The starting design is a 77-residue helical minibinder that lays its first and third helices against a largely helical face of a DUF1798 family protein from Bacillaceae.

Target sequence: MDNQKVYILTLKLIQENQFLLNTYMNVRESGMAKDFFQDVQPYCDELKAAIDEWLPLAVLWVETNQPKHLFAIQLKNTAENLQMVSVRAFYPETSLKRFKSHIQSIDYVLNRLKDELEG

Starting binder sequence: QRRRRRRSRRQRRAVRRYLTRYVRWFRRHVAKDSRLARKLRRIRRKAAAGADPQELIYELIELMEEVLAARDAAAAQ

Computed backbone of the complex, before any changes:
Amino acid sequence: MDNQKVYILTLKLIQENQFLLNTYMNVRESGMAKDFFQDVQPYCDELKAAIDEWLPLAVLWVETNQPKHLFAIQLKNTAENLQMVSVRAFYPETSLKRFKSHIQSIDYVLNRLKDELEG
Amino acid sequence: QRRRRRRSRRQRRAVRRYLTRYVRWFRRHVAKDSRLARKLRRIRRKAAAGADPQELIYELIELMEEVLAARDAAAAQ
């Protein structure tokens, strides 16, 4: 299958996950009000499109190559969690500890896939 | 005025799309007859009745955080 495409998309999602953590911290510190439809929705919809392109490729790769300790269910949960944190990043009234934990869980799975794709 | 009505229709459609997305997530994580499930149904009724889309998005985010907090508390036991 196209390992290069899933690799590039995995790197993109690692970067977007880091951007979401930075966004959360910046919004939390500034207290800046966000307009969901002007400021949040366009970003979240673009990220969702990238996740939707990534997930079937990532699942196919994992099911085909059967790497140790990396399973399709983890990829599916990561896709769901990444979509969820993408909105939450702009609403810092939420728990800092819980948000960071979700970012860390997403980062772990994406980097596991990245490492497997690298060889 | 016309611009505000067109924007409002787009926003209401967007809210309904996000509610549908989160209903699936919600059903996997919350018991059907719980307080949190009743809260989601109330938000959905407000959306069908044309409530302010900005307010509904905020309510949905708050509900999502309540669900996550409940799951964390259950996992700690």

Nothing here was measured at the bench; all structures and effects on binding are computed.

Binder Gln11, Ala14, Val15, Pro53 and Gln54 gather around target Phe37, while binder Tyr18 and Ile57 meet target Phe36. Further along, binder Trp25 and Met64 rest against target Met84, and binder Ile61 against target Val87 and Tyr91. Salt bridges join arginines of the binder's first helix to target Asp45 and Glu80, and acidic residues of its third helix to target Arg88 and Arg98. Each round mutates the incumbent, the best binder so far, and is judged against it.

The Met64→Leu variant is predicted to bind about as tightly as the incumbent, here the starting design. Methionine reaches from the third helix to target Met84, whereas the shorter leucine finds no lasting partner. That contact appears dispensable, but the mutation brings no gain and is set aside.

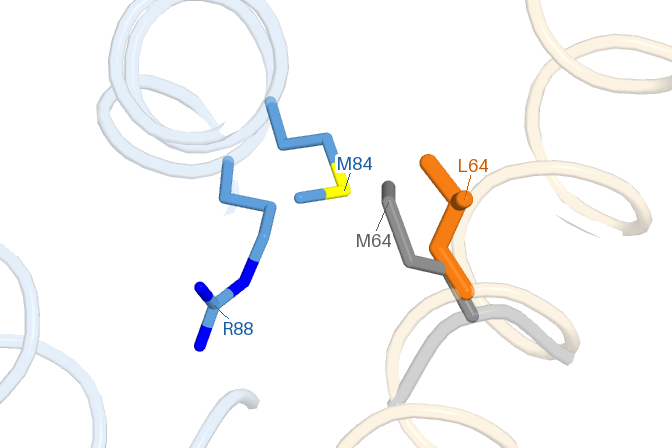
Met64→Leu beside target Met84 and Arg88, with the old side chain in gray, the new one in orange and target residues in blue. Here and below, any dashes link polar atoms that lie close in one sampled model; a bond that most other predictions lack is treated as absent in the text.

The modeled complex suggests that Gln11→Met leaves binding essentially unchanged. Both side chains lean from the first helix onto target Phe37, so the ring seems indifferent to whether this neighbor ends in an amide or a thioether. Gln11 stays.

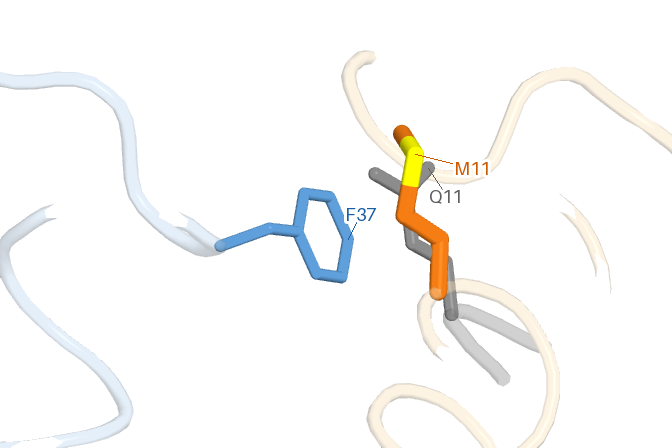
Gln11→Met next to target Phe37.

The computed verdict on Met64→Tyr is reduced binding. Tyrosine keeps the contact with target Met84 and adds one with Arg88, but a rigid ring with a polar tip may fit here less comfortably than an aliphatic chain. Met64 stays.

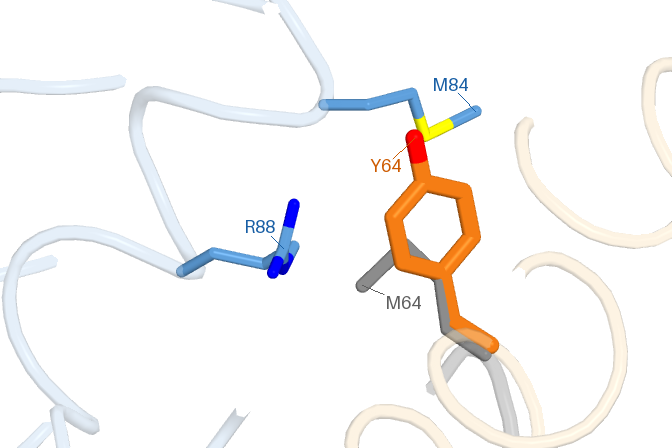
Met64→Tyr with target Met84 and Arg88.

Given Leu68→Phe, the variant is expected to roughly equal the incumbent. Leucine, on the third helix, touches target Arg88 and His102, and phenylalanine extends to Arg98 as well. Extra hydrophobic bulk apparently buys little among these polar side chains, and it is not adopted.

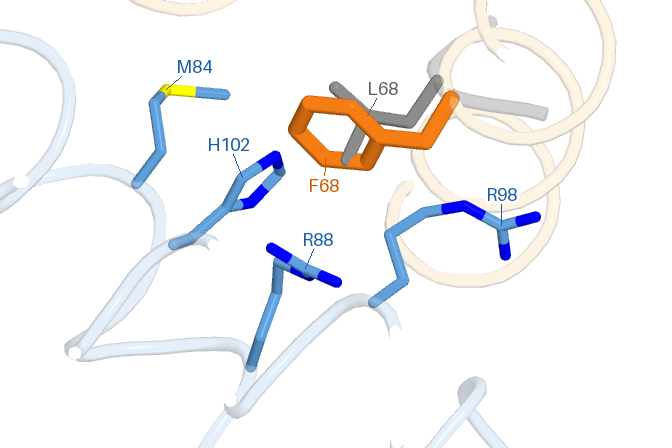
Leu68→Phe among target Met84, Arg88, Arg98 and His102.

The Val23→Ala variant is predicted to bind better and becomes the incumbent. Neither residue at this first-helix position holds a contact with the target. Elsewhere, binder Ile57 now meets target Phe37, and binder Glu65 settles against target Arg88. The smaller side chain may let the helices seat differently, though no direct contact explains the gain.

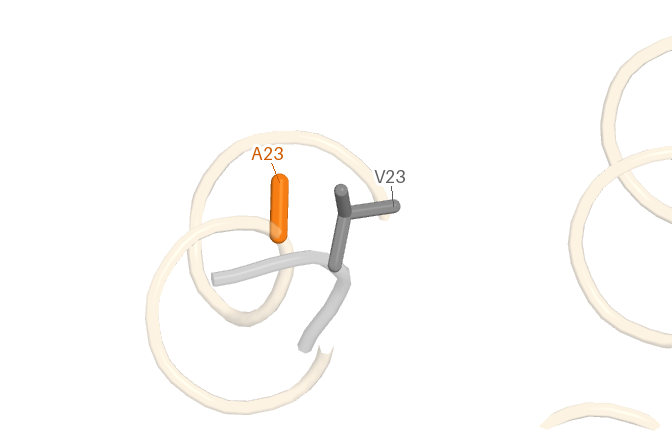
Val23→Ala, with no target residue near enough to draw.

In the next round, Ala69→Leu yields a binder predicted to hold the target about as tightly as the incumbent. Alanine only grazes target Arg98 from the third helix, while leucine lies firmly against it. More nonpolar contact with this arginine again seems to add little, and Ala69 stays.

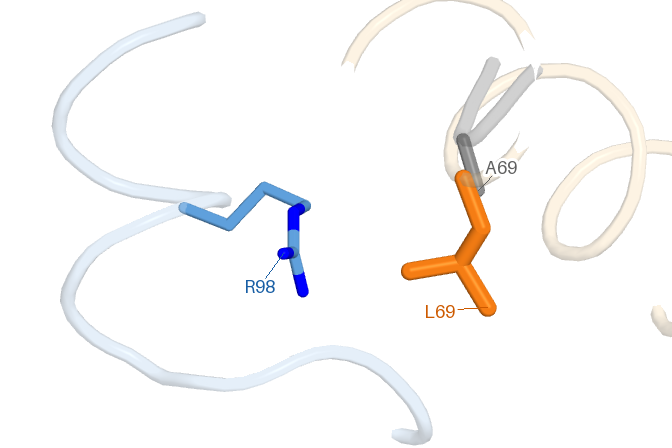
Ala69→Leu beside target Arg98.

Modeling suggests that Ala14→Ile tightens binding. Alanine touches only target Phe37, whereas isoleucine reaches Gln41 too, plausibly filling spare room between the first helix and the target with a branched hydrophobic group. Ile14 joins Ala23 in the incumbent.

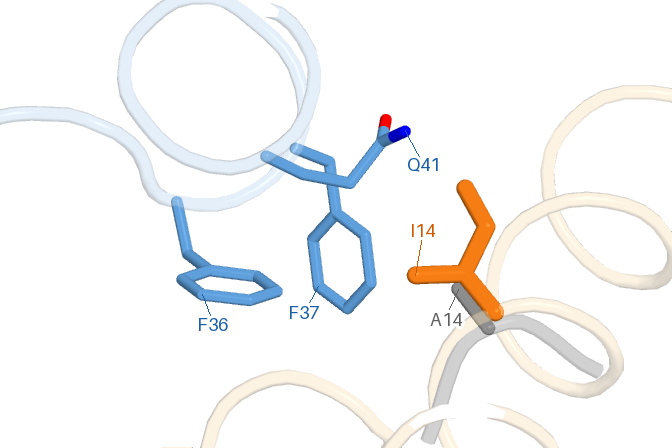
Ala14→Ile with target Phe36, Phe37 and Gln41.

For Ile61→Lys, the predicted verdict is greatly reduced binding. Isoleucine sits against target Val87 and Tyr91, and the lysine variant cannot be placed reliably on the target, so its contacts are unknown. The likely cost is forcing a charge into a hydrophobic patch. The mutation is dropped.

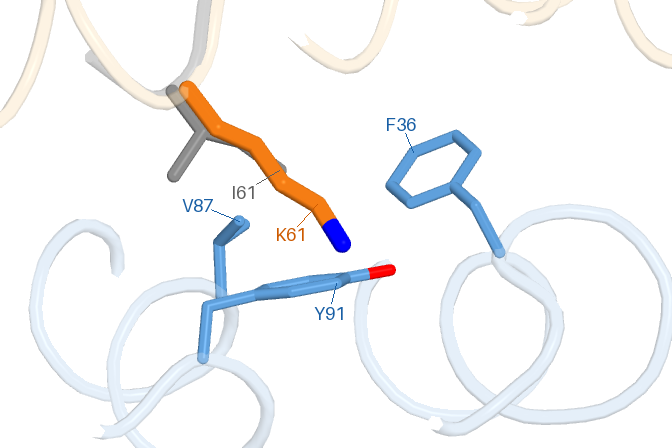
Ile61→Lys, laid onto the earlier design's pose, with target Phe36, Val87 and Tyr91.

With Tyr58→Asn, the variant is expected to about match the incumbent. The third-helix tyrosine rests on target Tyr91, which asparagine hardly reaches. Binder Glu65 gains a salt bridge to target Arg98, while binder Ile57 loses target Phe37. The ring at 58 appears unnecessary, though the incumbent is unchanged.

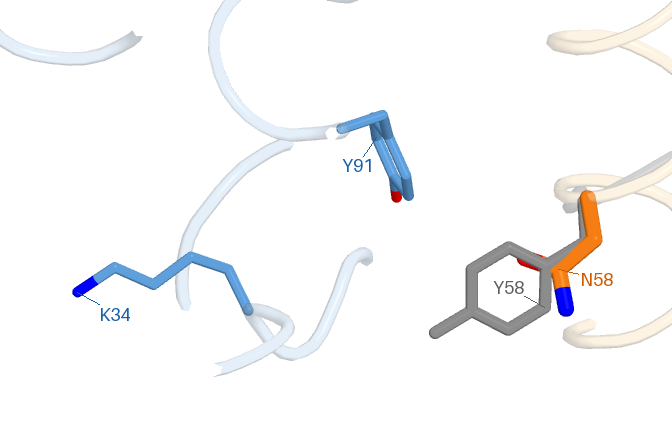
Tyr58→Asn near target Lys34 and Tyr91.

The Tyr58→Ala/Ile61→Val/Leu68→Thr variant binds better in the prediction, and all three mutations are carried forward. Binder Ala58 gives up target Tyr91, Val61 keeps that tyrosine but leaves target Val87, and position 68 trades target Arg88 for Arg98. Smaller side chains may help the third helix settle, and threonine may suit its polar surroundings, but no single mutation can take the credit.

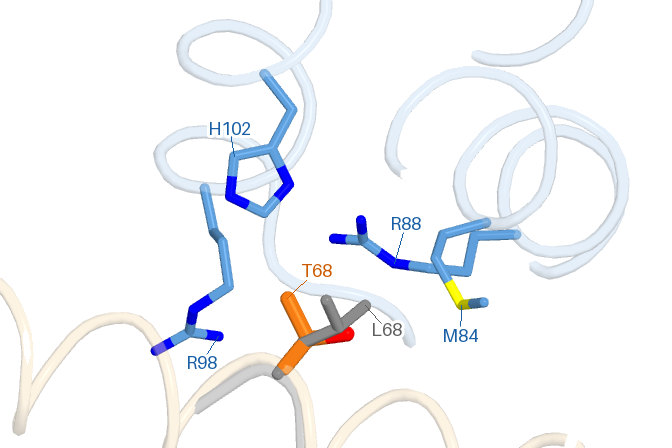
Leu68→Thr among target Met84, Arg88, Arg98 and His102.

The Val15→Thr/Tyr18→Leu/Met64→Leu variant is predicted to bind far less tightly than the incumbent and is discarded. Binder Tyr18 spans target Phe36, Gln41, Cys44 and Asp45, hydrogen bonding to Asp45 and the Gln41 backbone; leucine retains only Phe36. Binder Thr15 merely brushes target Phe37, Leu64 loses target Met84, and binder Tyr22 loses its hydrogen bond to the backbone of target Gln83. Removing Tyr18 is a plausible main cause, although this round does not isolate it.

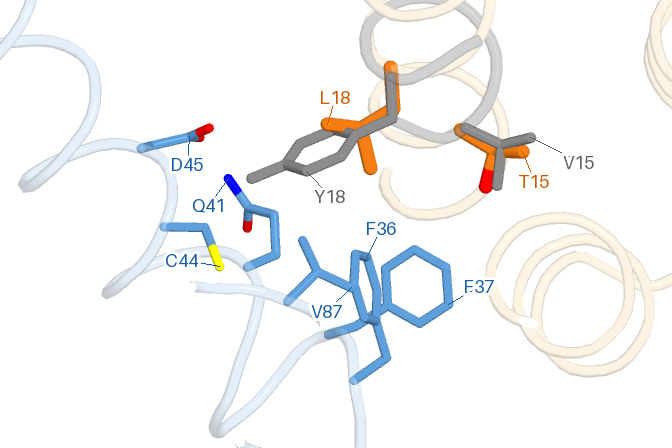
Tyr18→Leu and Val15→Thr with target Phe36, Phe37, Gln41, Cys44 and Asp45.

The modeled complex indicates that Met64→Gln/Arg71→Gln/Asp72→Glu loosens binding, so the incumbent stands. Binder Gln71 forfeits the arginine's salt bridge to target Glu80 and hydrogen bond to Asn81. Binder Glu72 still pairs with target Arg98 but drops the hydrogen bond to His102, and binder Gln64 exchanges target Val87 for Arg88. Among other shifts, binder Tyr22 again loses its backbone bond. A thinner polar network could explain the decline, as could the polar residue at 64.

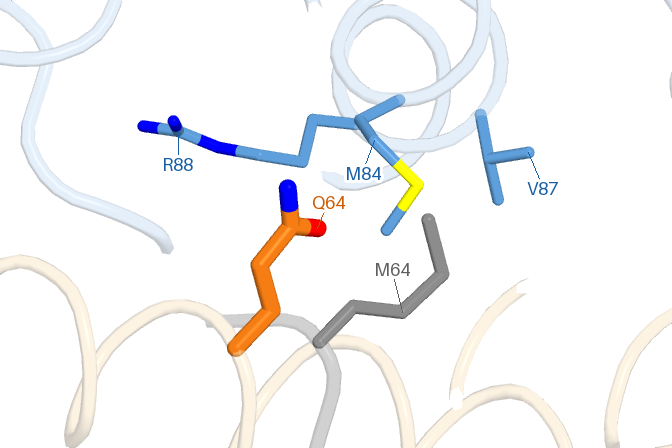
Met64→Gln with target Met84, Val87 and Arg88.

The computed verdict on Ile57→Phe is sharply reduced binding. Isoleucine, on the third helix, touches both target Phe36 and Phe37. Phenylalanine keeps the former but abandons the latter for target Val87 and Tyr91. The swap preserves hydrophobicity, so size and shape are probably what matter, and Ile57 stays.

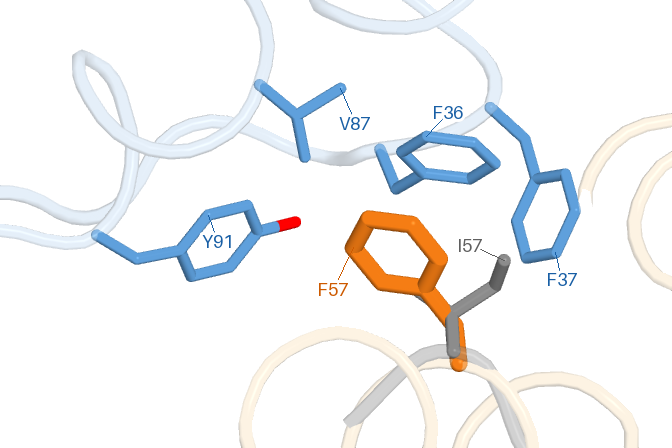
Ile57→Phe among target Phe36, Phe37, Val87 and Tyr91.

Given Tyr22→His/Val61→Trp/Glu65→Leu, the variant is expected to fall far short of the incumbent and is not kept. Binder Tyr22 had covered target Gln83, Met84 and Val87, binder Val61 had met target Tyr91, and binder Glu65 had bridged target Arg88 and Arg98. No trustworthy arrangement emerges for the new complex. Crowding by tryptophan, lost charge pairing and the missing tyrosine are all possible causes.

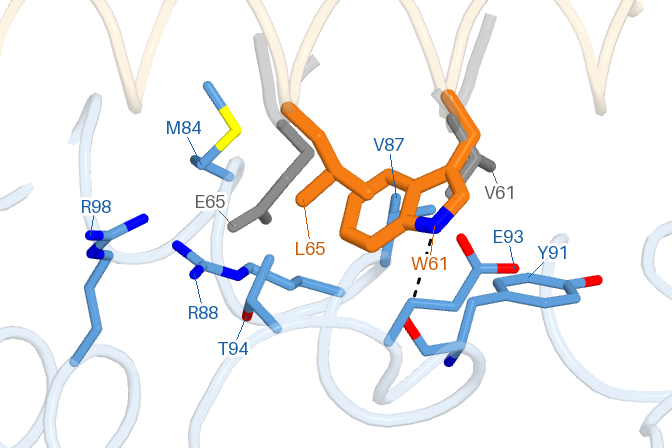
Val61→Trp and Glu65→Leu near target Val87, Arg88, Tyr91, Thr94 and Arg98.

The Ile14→Met/Arg21→Lys/Arg71→Gln variant is predicted to bind much worse and is rejected. Binder Met14 preserves the contacts with target Phe37 and Gln41, but Lys21 loses the salt bridge to target Asp45, and Gln71 lets go of target Glu80 and Asn81. Binder Tyr18 and Thr68 also shed contacts. Losing salt bridges on both helices may be the cause, though the three effects cannot be separated.

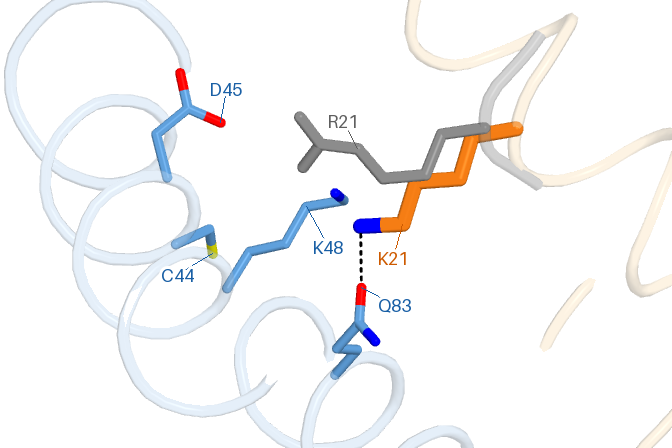
Arg21→Lys with target Cys44, Asp45, Lys48 and Gln83.

The Thr68→Asp variant is computed to bind less tightly than the incumbent. Aspartate keeps the contact with target Arg98 and adds a salt bridge to Arg88 and a hydrogen bond to His102. However, binder Tyr18 loses its bond to the target Gln41 backbone, Ile57 leaves target Phe37, and Met64 moves from target Val87 to Arg88. An attractive local pairing may pull the wider interface out of register. Thr68 stays.

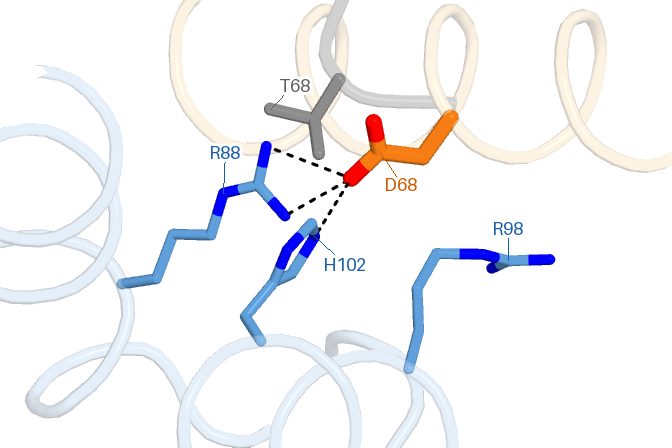
Thr68→Asp with target Arg88, Arg98 and His102.

Modeling suggests that Met64→Leu, now made alone on the current incumbent, leaves binding about the same. Leucine retains target Val87 and releases Met84, and the mutation is not adopted. This points to the changes at 15 and 18 as the likely source of the large loss when the three were combined.

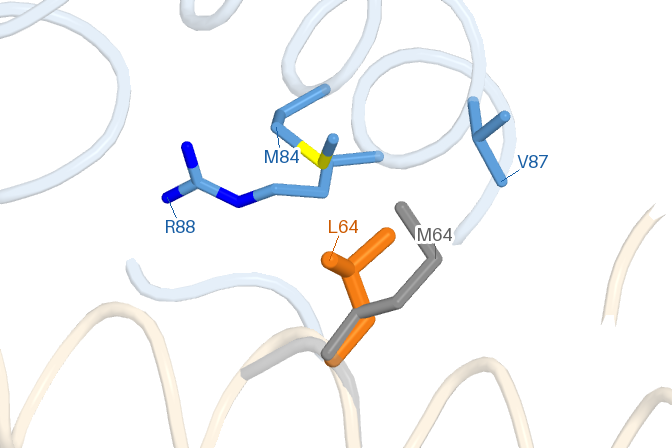
Met64→Leu with target Met84, Val87 and Arg88.

For Pro53→Trp/Gln54→Leu/Arg71→Gln, the predicted verdict is much weaker binding, and the incumbent stands. Binder Trp53 adds target Phe36 to the proline's Phe37 contact, but Leu54 loses both target Phe37 and the hydrogen bond to target Asp35. Binder Gln71 again has no partner, and Ile57 slides from both target phenylalanines to Tyr91. Bulk at the start of the third helix may displace it, though the lost polar contacts could matter as much.

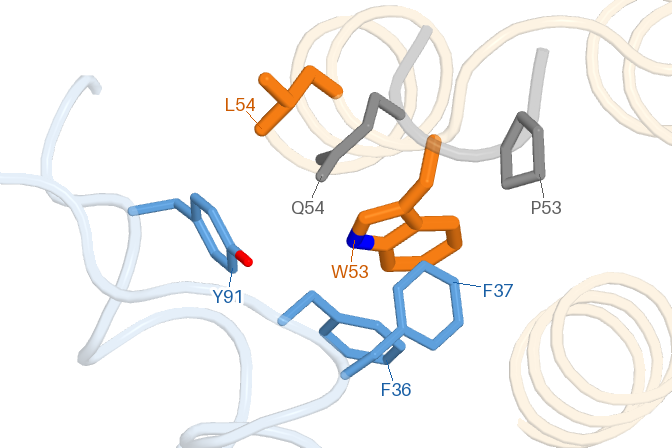
Pro53→Trp and Gln54→Leu, with the old binder laid onto the new pose, beside target Phe36, Phe37 and Tyr91.

The best design overall carries Ala14→Ile/Val23→Ala/Tyr58→Ala/Ile61→Val/Leu68→Thr. It is predicted to bind far better than the start, and its interface is modeled with confidence.

Final binder sequence: QRRRRRRSRRQRRIVRRYLTRYARWFRRHVAKDSRLARKLRRIRRKAAAGADPQELIAELVELMEEVTAARDAAAAQ

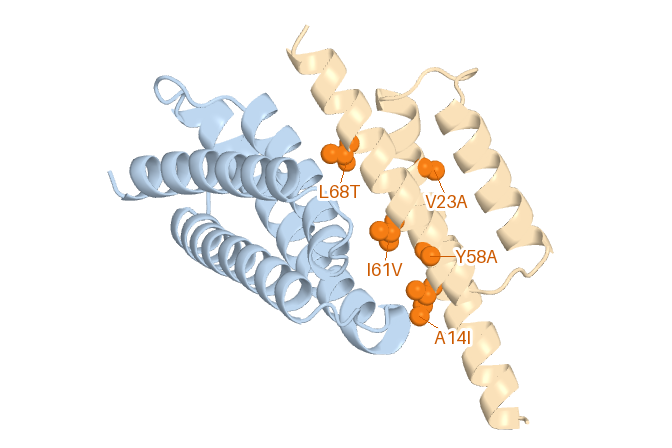
The whole final complex, with the target in pale blue, the binder in pale orange and side chains that differ from the start as orange spheres.

The predictions favor a binder that surrounds target Phe36 and Phe37 with branched aliphatic side chains, especially Ile14 and Ile57, supported by Val15, Pro53 and Gln54. They also favor a compact nonpolar residue at binder position 61 facing target Tyr91, methionine or leucine at 64, and alanine at 23, away from the interface. Ala58, Val61 and Thr68 are favored as a set.

On evidence from combined mutations only, the predictions support keeping binder Tyr18 and Tyr22, which supply both ring contact and hydrogen bonds. The same holds for the charge pairs: binder Arg21 and Arg71 with target Asp45 and Glu80, and binder Glu65 and Asp72 with the target's Arg88 and Arg98 patch. They disfavor lysine at 61, aromatic rings at 57 or 64, and aspartate at 68, and show no reward for more hydrophobic bulk at 68 or 69.